Student: A glutamate on a loop of UU088, a Ureaplasma nucleoid-associated protein, faces the light chain of this antibody Fv. What surrounds it?

Target: MDFQKLAQELKKMQNTLSKKQKEFEEKVFDFDYKGYVLVKIKGDLNIEAIEIKTEIVDPEDKETLQDILRAAINEAISITCKERDAIMNATIPKGTGLF

Starting design: VH: EVQLVESGGGLVQPGGSLRLSCAASGFTSPPLFMHWVRQAPGKGLEWVASILIVIDKTYYADSVKGRFTISADTSKNTAYLQMNSLRAEDTAVYYCARSLHRGKIAYWGQGTLVTVSS VL: DIQMTQSPSSLSASVGDRVTITCRASQSIDSRLAWYQQKPGKAPKLLIYSASNLASGVPSRFSGSRSGTDFTLTISSLQPEDFATYYCQQYKSKLWTFGQGTKVEIK

Modelled complex:
């Protein structure tokens, strides 16, 4: 085995993963939660905006609003994390034996 | 025309099961909540169950908890009440209802009669 | 549990009369109270929400008010179509409760 060639391939893969992660973290995603809540979230999971339909805002029932918002935000985070993982997994060659 | 139509009522023996359906039509927007409210013959109104459809969160009266299950199928604009381990005291007209907010029930169906008798 | 006690259980009145129905909550419910009208064989109809707000399409002869835990439904001039049973309902808690109802009959 040529250790110098293996080291070069590992470095190249590490650089590709780092670049892909940086590119993903800068993306902004819009998640429309069932027509009631729009969550704008970056790939680094920073939430840029939350937009709420006026019709679900009831001062007499803030618990329902809190429940819907928590569900919408958690779903946006979950989907964004799955997209990140899919990109990272597609970048790692299967069967390399490195890990 | 805005309508809620209940179906599935009937005569059932104690300990039996029954599934009620509530078909919605004519509404221009999806509901946040669907409800079941019952009324025993000659008696007042009793809330049974509610569902916050968007997150599938359910609420039950203590008298039915563990025996009844509310659900919704948004693709069919239909809510359901699965009633198990039925008792004589569950005998009532069951109304389905729709609201945007948890209380303040503006839309009611015609009701369907459930009779639990030997 | 929040209990809702209506009074009277029934009343007789003539067309044109002023009718008052009361509902008392067993604890504070703020203004989270609704009033419903129900005619025999029919589903309830929402009249009042938030203690005093008229629902859409409800005639202005209906009004609601609150004093602490006491709530009042008033019909300023009773009409033939107002003979029905009336229910209050609290929606402060997760477990809704209705009053036992007040039947308004023609005299």
């Amino acid at each position: 085995m040529d250790f110098q060639k293996l080291a070069q391939e590992l470095k190249k893969m590490q650089n590709t993963l780092s670049k892909k992660q940086k590119e993903f973290e800068e993306k902004v995603f819009d998640f429309d939660y069932k027509g009631y809540v729009l969550v704008k979230i970056k790939g680094d999971l920073n939430i840029e905006a939350i937009e709420i339909k006026t019709e679900i805002v009831d001062p007499e029932d803030k618990e329902t609003l809190q429940d819907i918002l928590r569900a919408a935000i958690n779903e946006a985070i979950s989907i964004t994390c799955k997209e990140r993982d899919a990109i990272m997994n597609a970048t790692i060659p299967k069967g390399t034996g490195l890990f | 025309e805005v309508q809620l139509v209940e179906s599935g009522g009937g005569l059932v023996q104690p300990g039996g099961s029954l599934r009620l359906s509530c078909a919605a039509s004519g509404f221009t927007s999806p509901p946040l909540f669907m409800h079941w409210v019952r009324q025993a013959p000659g008696k007042g109104l009793e809330w049974v169950a509610s569902i916050l459809i968007v997150i599938d969160k359910t609420y039950y009266a203590d008298s039915v908890k563990g025996r009844f299950t509310i659900s919704a199928d948004t693709s069919k604009n239909t809510a359901y009440l699965q009633m198990n381990s039925l008792r004589a005291e569950d005998t009532a007209v069951y109304y389905c209802a729709r609201s945007l907010h948890r209380g303040k029930i503006a839309y009611w169906g015609q009701g369907t009669l459930v009779t639990v008798s030997s | 549990d929040i209990q809702m006690t209506q009074s009277p259980s029934s009343l007789s009145a003539s067309v044109g009369d002023r009718v008052t129905i009361t509902c008392r909550a067993s604890q504070s419910i703020d203004s989270r109270l609704a009033w419903y009208q129900q005619k025999p064989g029919k589903a309830p109809k929402l009249l009042i929400y938030s203690a005093s707000n008229l629902a859409s399409g409800v005639p202005s002869r209906f009004s609601g008010s609150r004093s602490g835990t006491d709530f009042t439904l008033t019909i300023s001039s009773l009409q033939p179509e107002d003979f029905a049973t009336y229910y209050c309902q609290q929606y402060k808690s997760k477990l809704w409760t209705f009053g036992q109802g007040t039947k308004v009959e023609i005299k």

Tutor: That is target Glu60, in an acidic loop with Asp58 and Asp61. The heavy chain also covers the target's strand residues Tyr33 and Tyr36 and helix residues Thr64, Asp67 and Ile68. Numbering is sequential along each chain, and binder residues are marked heavy or light. Every structure and outcome here is predicted, not measured.

Student: Is heavy Pro31Leu with heavy Leu52Thr worth synthesizing for tighter binding?

Tutor: No, it is predicted to bind worse than the start. Heavy Leu52 in CDR-H2 rests against target Thr64, which the shorter threonine hardly reaches. Heavy position 31 only grazes target Tyr36 either way.

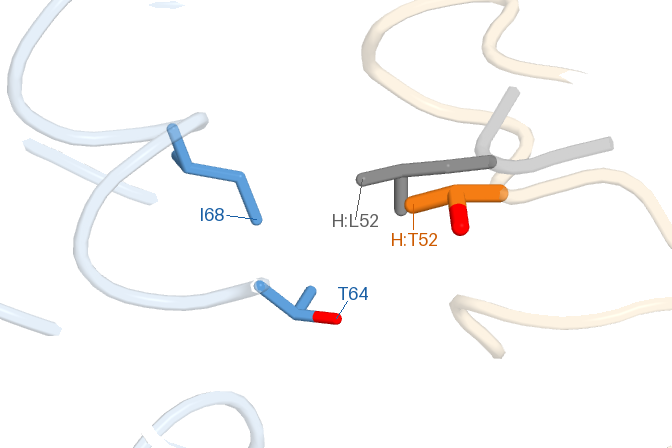
Heavy Leu52Thr near target Thr64 and Ile68, with the old side chain gray, the new orange and target residues blue. In every panel, a dashed line is a polar contact in that particular model; some don't hold up in repeat predictions, and the text doesn't count them.

Student: What do light Arg32Lys and Ser50Lys do to binding strength?

Tutor: Predicted strength decreases. Light Lys32 still reaches target Glu60, but light Lys50 loses serine's hydrogen bond to it, and heavy Lys104 loses its salt bridge there. Extra positive charge apparently isn't enough.

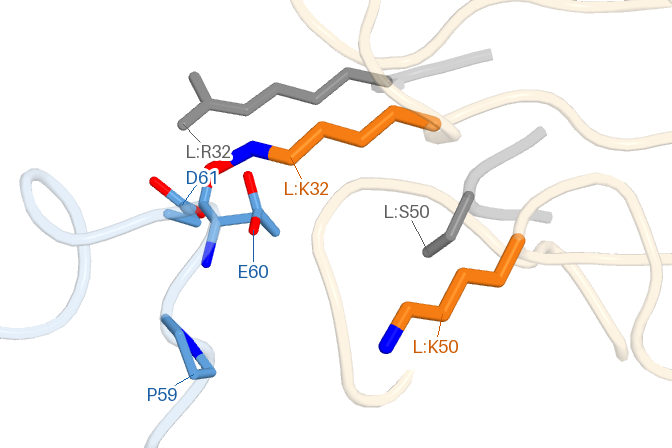
Light Arg32Lys and Ser50Lys near target Pro59, Glu60 and Asp61.

Student: Are heavy His101Arg, heavy Arg102Phe and light Tyr91Arg likely to make it stickier?

Tutor: Yes, it is expected to be stickier, and this becomes the working design. Light Arg91 in CDR-L3 replaces a hydrogen bond to target Glu60 with salt bridges to Asp58 and Glu60, taking over from heavy Lys104. In CDR-H3, heavy Arg101 bonds to the target backbone at Thr54 and Val57 instead of Glu55, while heavy Phe102 lies against target Pro59 and Glu60. No single change can claim the credit.

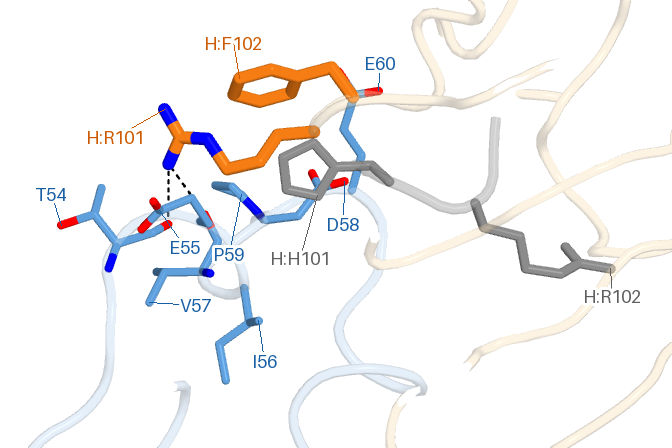
Heavy His101Arg and Arg102Phe along target Thr54 through Glu60.

Student: With light Arg32Ser and Trp96Leu, how would it fare?

Tutor: Likely better than the working design, so both stay. In CDR-L1, light Arg32 bonds to the backbone of target Glu60, whereas serine's small hydroxyl bonds to its side chain. Light position 96 has no lasting contact either way.

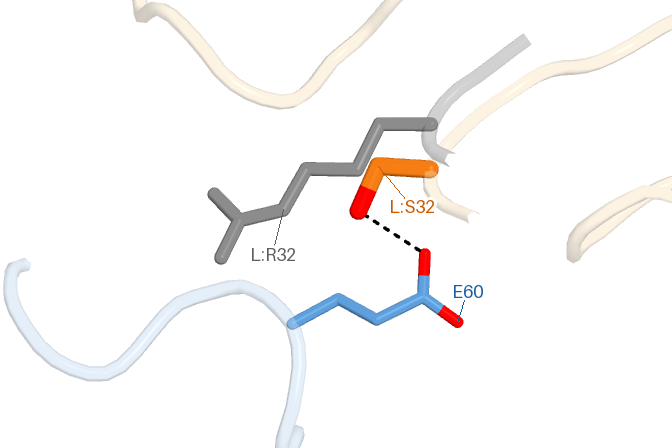
Light Arg32Ser beside target Glu60.

Student: Is a variant with heavy Leu100Trp, heavy Phe102Leu and light Ser50Arg worth making?

Tutor: No, it is expected to bind worse. The new heavy residues settle against target Glu55 and Asp61, but light Arg50 loses serine's hydrogen bond to target Glu60, which may matter more.

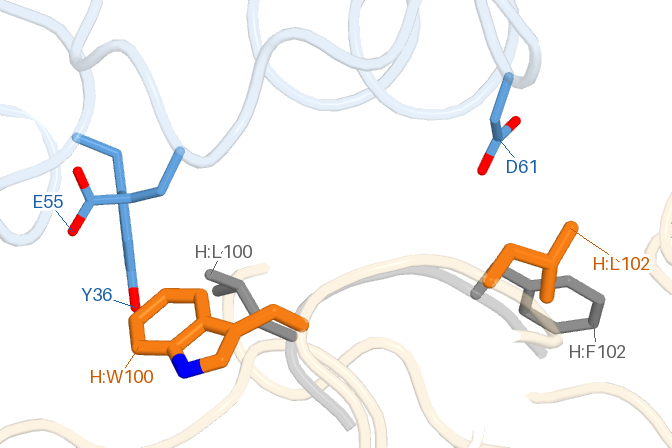
Heavy Leu100Trp and Phe102Leu near target Tyr36, Glu55 and Asp61.

Student: What is the impact of heavy Met34Ala, Leu100Tyr, Lys104Arg and Ile105Met?

Tutor: Computed binding strength increases, and all four carry forward. The contacts don't explain why: heavy Arg104 only brushes target Glu60, and the others have no stable contact with the target.

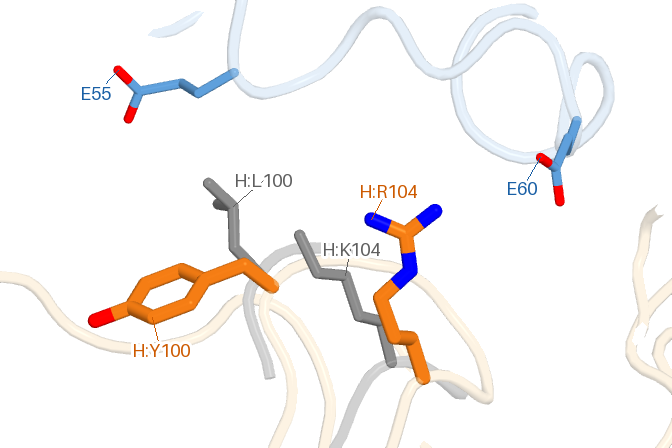
Heavy Leu100Tyr and Lys104Arg near target Glu55 and Glu60.

Student: Would heavy Leu52Ile, heavy Phe102Val and light Ser32Glu make it stickier?

Tutor: No, it is predicted to be less sticky. Light Glu32 puts a negative charge beside target Glu60, which loses its bonds to light Ser50 and Arg91, suggesting repulsion. Heavy Ile52 also lacks leucine's contact with target Ile68.

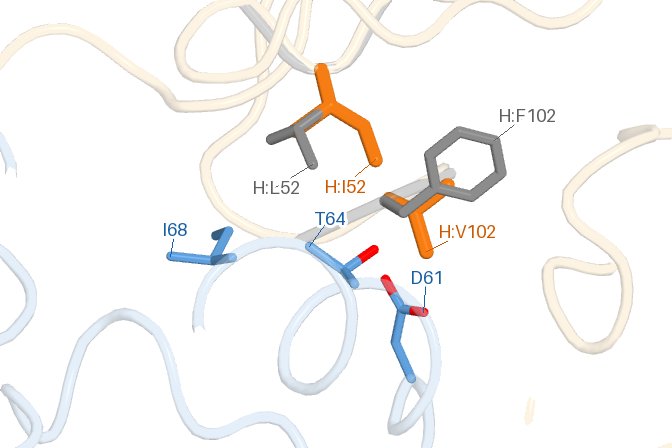
Heavy Leu52Ile and Phe102Val near target Asp61, Thr64 and Ile68.

Student: How would heavy Pro30Lys with light Arg91Tyr compare?

Tutor: Likely on par, so the working design stands. Light Tyr91 trades the salt bridges to target Asp58 and Glu60 for a hydrogen bond to Glu60. Heavy Arg104 picks up those bridges, perhaps compensating. Heavy position 30 stays peripheral.

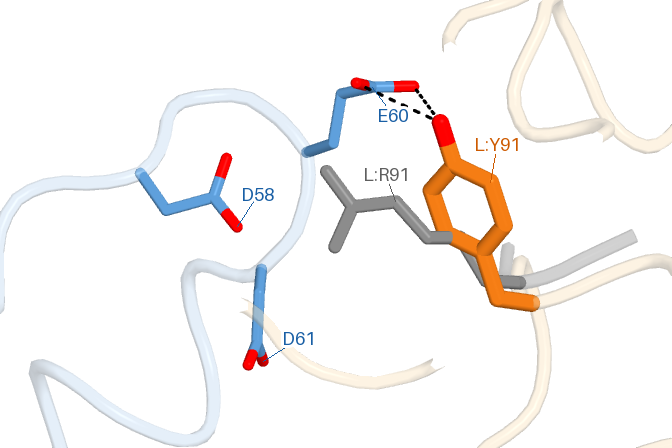
Light Arg91Tyr near target Asp58, Glu60 and Asp61.

Student: Are light Ser31Asn, Arg91Leu and Lys94Ser worth synthesizing together?

Tutor: No, that variant is predicted to bind far worse. None of the new residues holds the target. Light Arg91's salt bridges go, as do light Lys94's bridge to target Asp61 and hydrogen bond to Thr64. The acidic loop seems to need charged or polar partners that reach it.

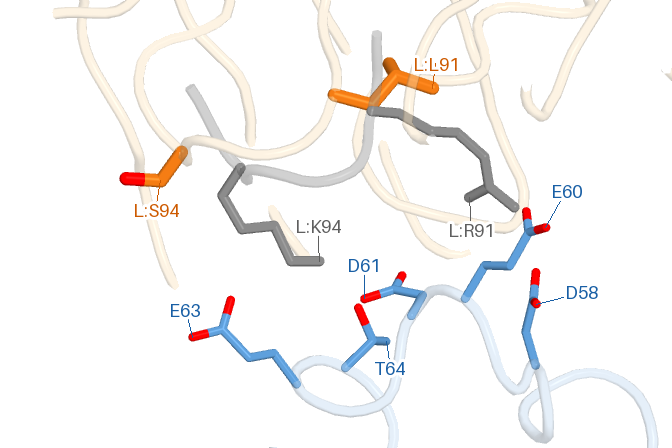
Light Arg91Leu and Lys94Ser near target Asp58, Glu60, Asp61, Glu63 and Thr64.

Student: How do heavy Phe33Tyr, Lys57Asn and Arg101Ser, plus light Ser32Arg, affect binding?

Tutor: Modelled strength decreases. Heavy Tyr33 adds a hydrogen bond to target Thr64, but heavy Asn57 swaps salt bridges with target Glu63 and Asp67 for a hydrogen bond to Asp67. Heavy Ser101 bonds to target Asp58 instead of the Glu55 and Val57 backbone.

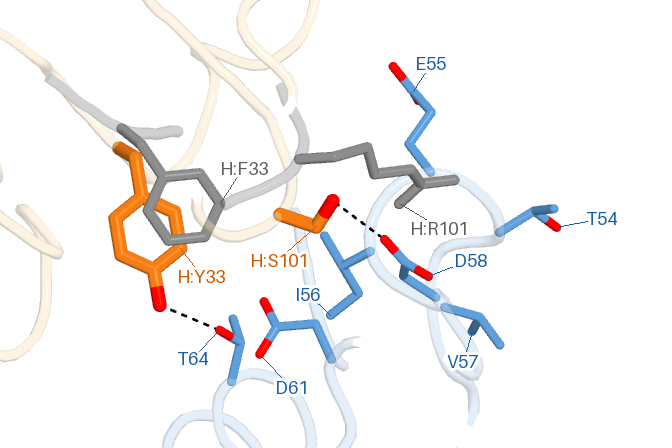
Heavy Arg101Ser and Phe33Tyr near target Glu55, Val57, Asp58 and Thr64.

Student: Is it stickier with heavy Leu52Glu, heavy Arg104Tyr and light Ser31Leu?

Tutor: No, it is modelled as less sticky. Heavy Glu52 keeps target Thr64 but loses Ile68, a plausibly poor partner for a carboxylate. Heavy Tyr104 bonds to target Glu60, while heavy Arg101 exchanges its backbone bonds for salt bridges.

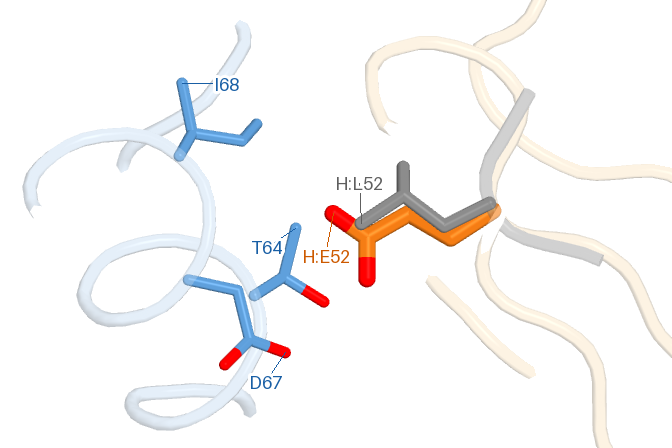
Heavy Leu52Glu near target Thr64, Asp67 and Ile68.

Student: Were it to carry heavy Leu32Glu, heavy Phe102Leu and light Arg91Glu, how would it fare?

Tutor: Likely far worse than the working design. No reliable bound arrangement emerges, so the new contacts are unknown. Glutamate presumably suits neither heavy Leu32's spot against target Tyr36 and Ile56 nor light Arg91's beside the acidic loop.

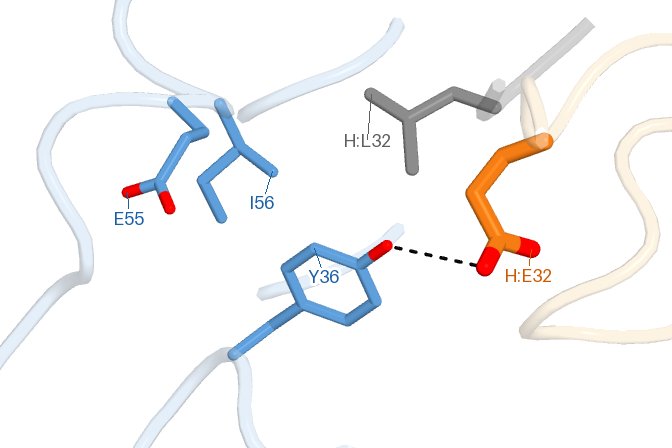
Heavy Leu32Glu with target Tyr36, Glu55 and Ile56.

Student: Is heavy Ser99Arg with light Arg91Tyr worth making?

Tutor: No, its computed binding is weaker. Heavy Arg99 gains salt bridges to target Asp58 and Asp61, but light Arg91's bridges go, along with heavy Arg101's bond to the target Glu55 backbone. Since the earlier variant tolerates light Tyr91, suspicion falls on heavy Arg99 or the pairing.

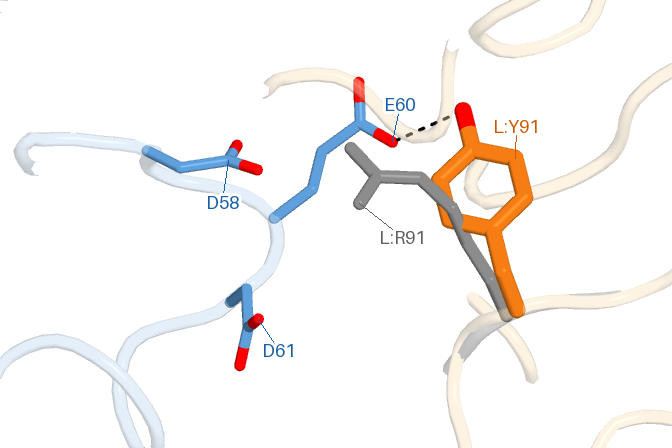
Light Arg91Tyr beside target Asp58, Glu60 and Asp61.

Student: What is the effect of heavy Ile55Val, Arg101Glu and Arg104Leu with light Arg91Thr?

Tutor: Predicted binding strength drops sharply. Heavy Val55 keeps isoleucine's contacts, but heavy Glu101 faces the like charge of target Asp58, and target Glu60 loses its bonds to light positions 32, 50 and 91. Stripping arginines from around this loop is the likely cause.

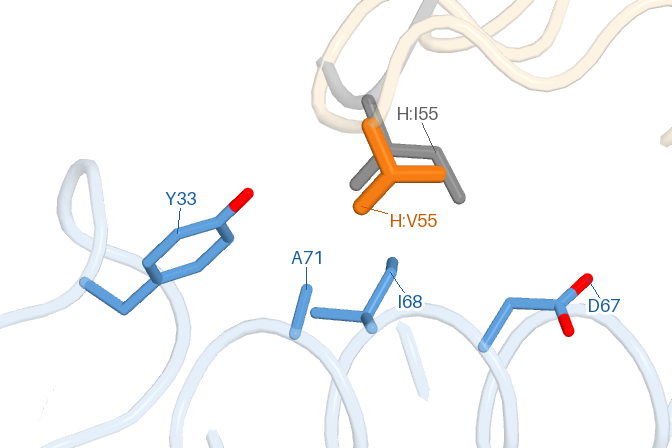
Heavy Ile55Val near target Tyr33, Asp67, Ile68 and Ala71.

Student: Might heavy Phe102Leu with light Ser32Arg and Lys94Arg be stickier?

Tutor: No, it is expected to be less sticky. Light Arg94 adds a salt bridge to target Glu63, but light Arg32 bonds to target Glu60's backbone rather than its side chain, and heavy Leu52 slips off target Ile68. Those losses may outweigh the gain.

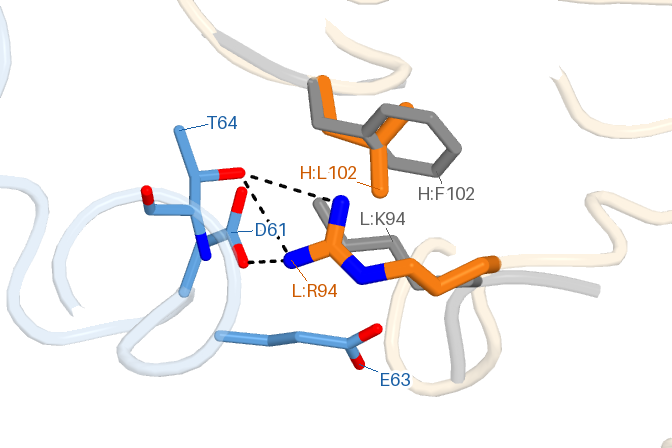
Light Lys94Arg and heavy Phe102Leu near target Asp61, Glu63 and Thr64.

Student: How would heavy Phe33His and Phe102Pro with light Ser32Tyr and Leu95Ile fare?

Tutor: Likely far worse than the working design. Heavy His33 in CDR-H1 loses most of phenylalanine's contact with target Thr64, and light Tyr32 touches target Glu60 without serine's hydrogen bond. Heavy Arg101's backbone bonds vanish too, perhaps because the neighboring proline reshapes CDR-H3.

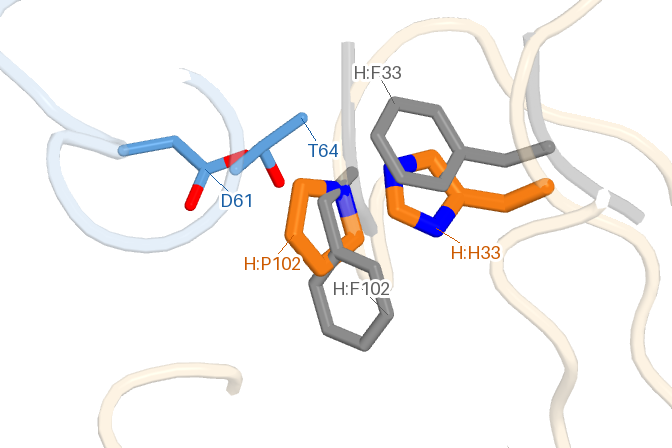
Heavy Phe33His and Phe102Pro near target Asp61 and Thr64.

Student: Are heavy Phe33Tyr, Val54Ile and Arg101Gly with light Ser31Arg worth synthesizing?

Tutor: No, that variant is predicted to bind worse. Heavy Tyr33 gains a hydrogen bond to target Thr64, and heavy Ile54's backbone gains one to target Tyr33. Heavy Gly101, though, has no side chain to reach the target's Glu55 and Val57 backbone, which may be the greater loss.

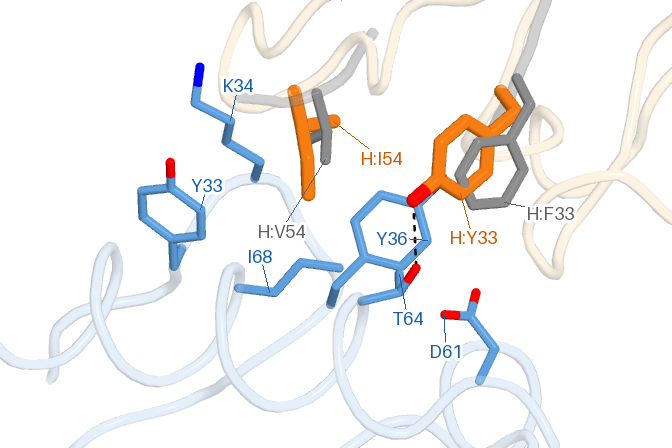
Heavy Val54Ile and Phe33Tyr near target Tyr33, Lys34, Tyr36, Thr64 and Ile68.

Student: Which design comes out best?

Tutor: The working design, predicted to be far better than the start. It carries heavy Met34Ala, Leu100Tyr, His101Arg, Arg102Phe, Lys104Arg and Ile105Met, with light Arg32Ser, Tyr91Arg and Trp96Leu, and its interface is confidently modelled.

Final design: VH: EVQLVESGGGLVQPGGSLRLSCAASGFTSPPLFAHWVRQAPGKGLEWVASILIVIDKTYYADSVKGRFTISADTSKNTAYLQMNSLRAEDTAVYYCARSYRFGRMAYWGQGTLVTVSS VL: DIQMTQSPSSLSASVGDRVTITCRASQSIDSSLAWYQQKPGKAPKLLIYSASNLASGVPSRFSGSRSGTDFTLTISSLQPEDFATYYCQQRKSKLLTFGQGTKVEIK

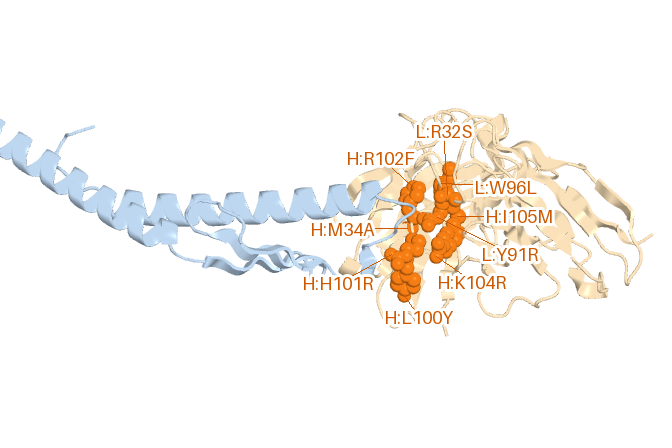
The final complex, with the target pale blue, the binder pale orange and side chains that differ from the start as orange spheres.

Student: So what does this target want from a binder?

Tutor: Changes come in groups, so individual roles are inferred. At the acidic loop, the predictions favor well-placed positive side chains: light Arg91 at target Asp58 and Glu60, light Lys94 at target Asp61, and heavy Arg101 reaching the nearby backbone. Light Tyr91 can serve when heavy Arg104 supplies the salt bridges. Small hydrogen-bond donors, light Ser32 and Ser50, suit target Glu60.

Next door, they favor nonpolar heavy Leu32, Phe33, Leu52, Val54 and Ile55 over target Tyr33, Tyr36, Ile56, Thr64 and Ile68, with heavy Lys57 pairing with target Glu63 and Asp67. They disfavor new acidic residues on either patch, bulky replacements for those serines, and shortening heavy Arg101.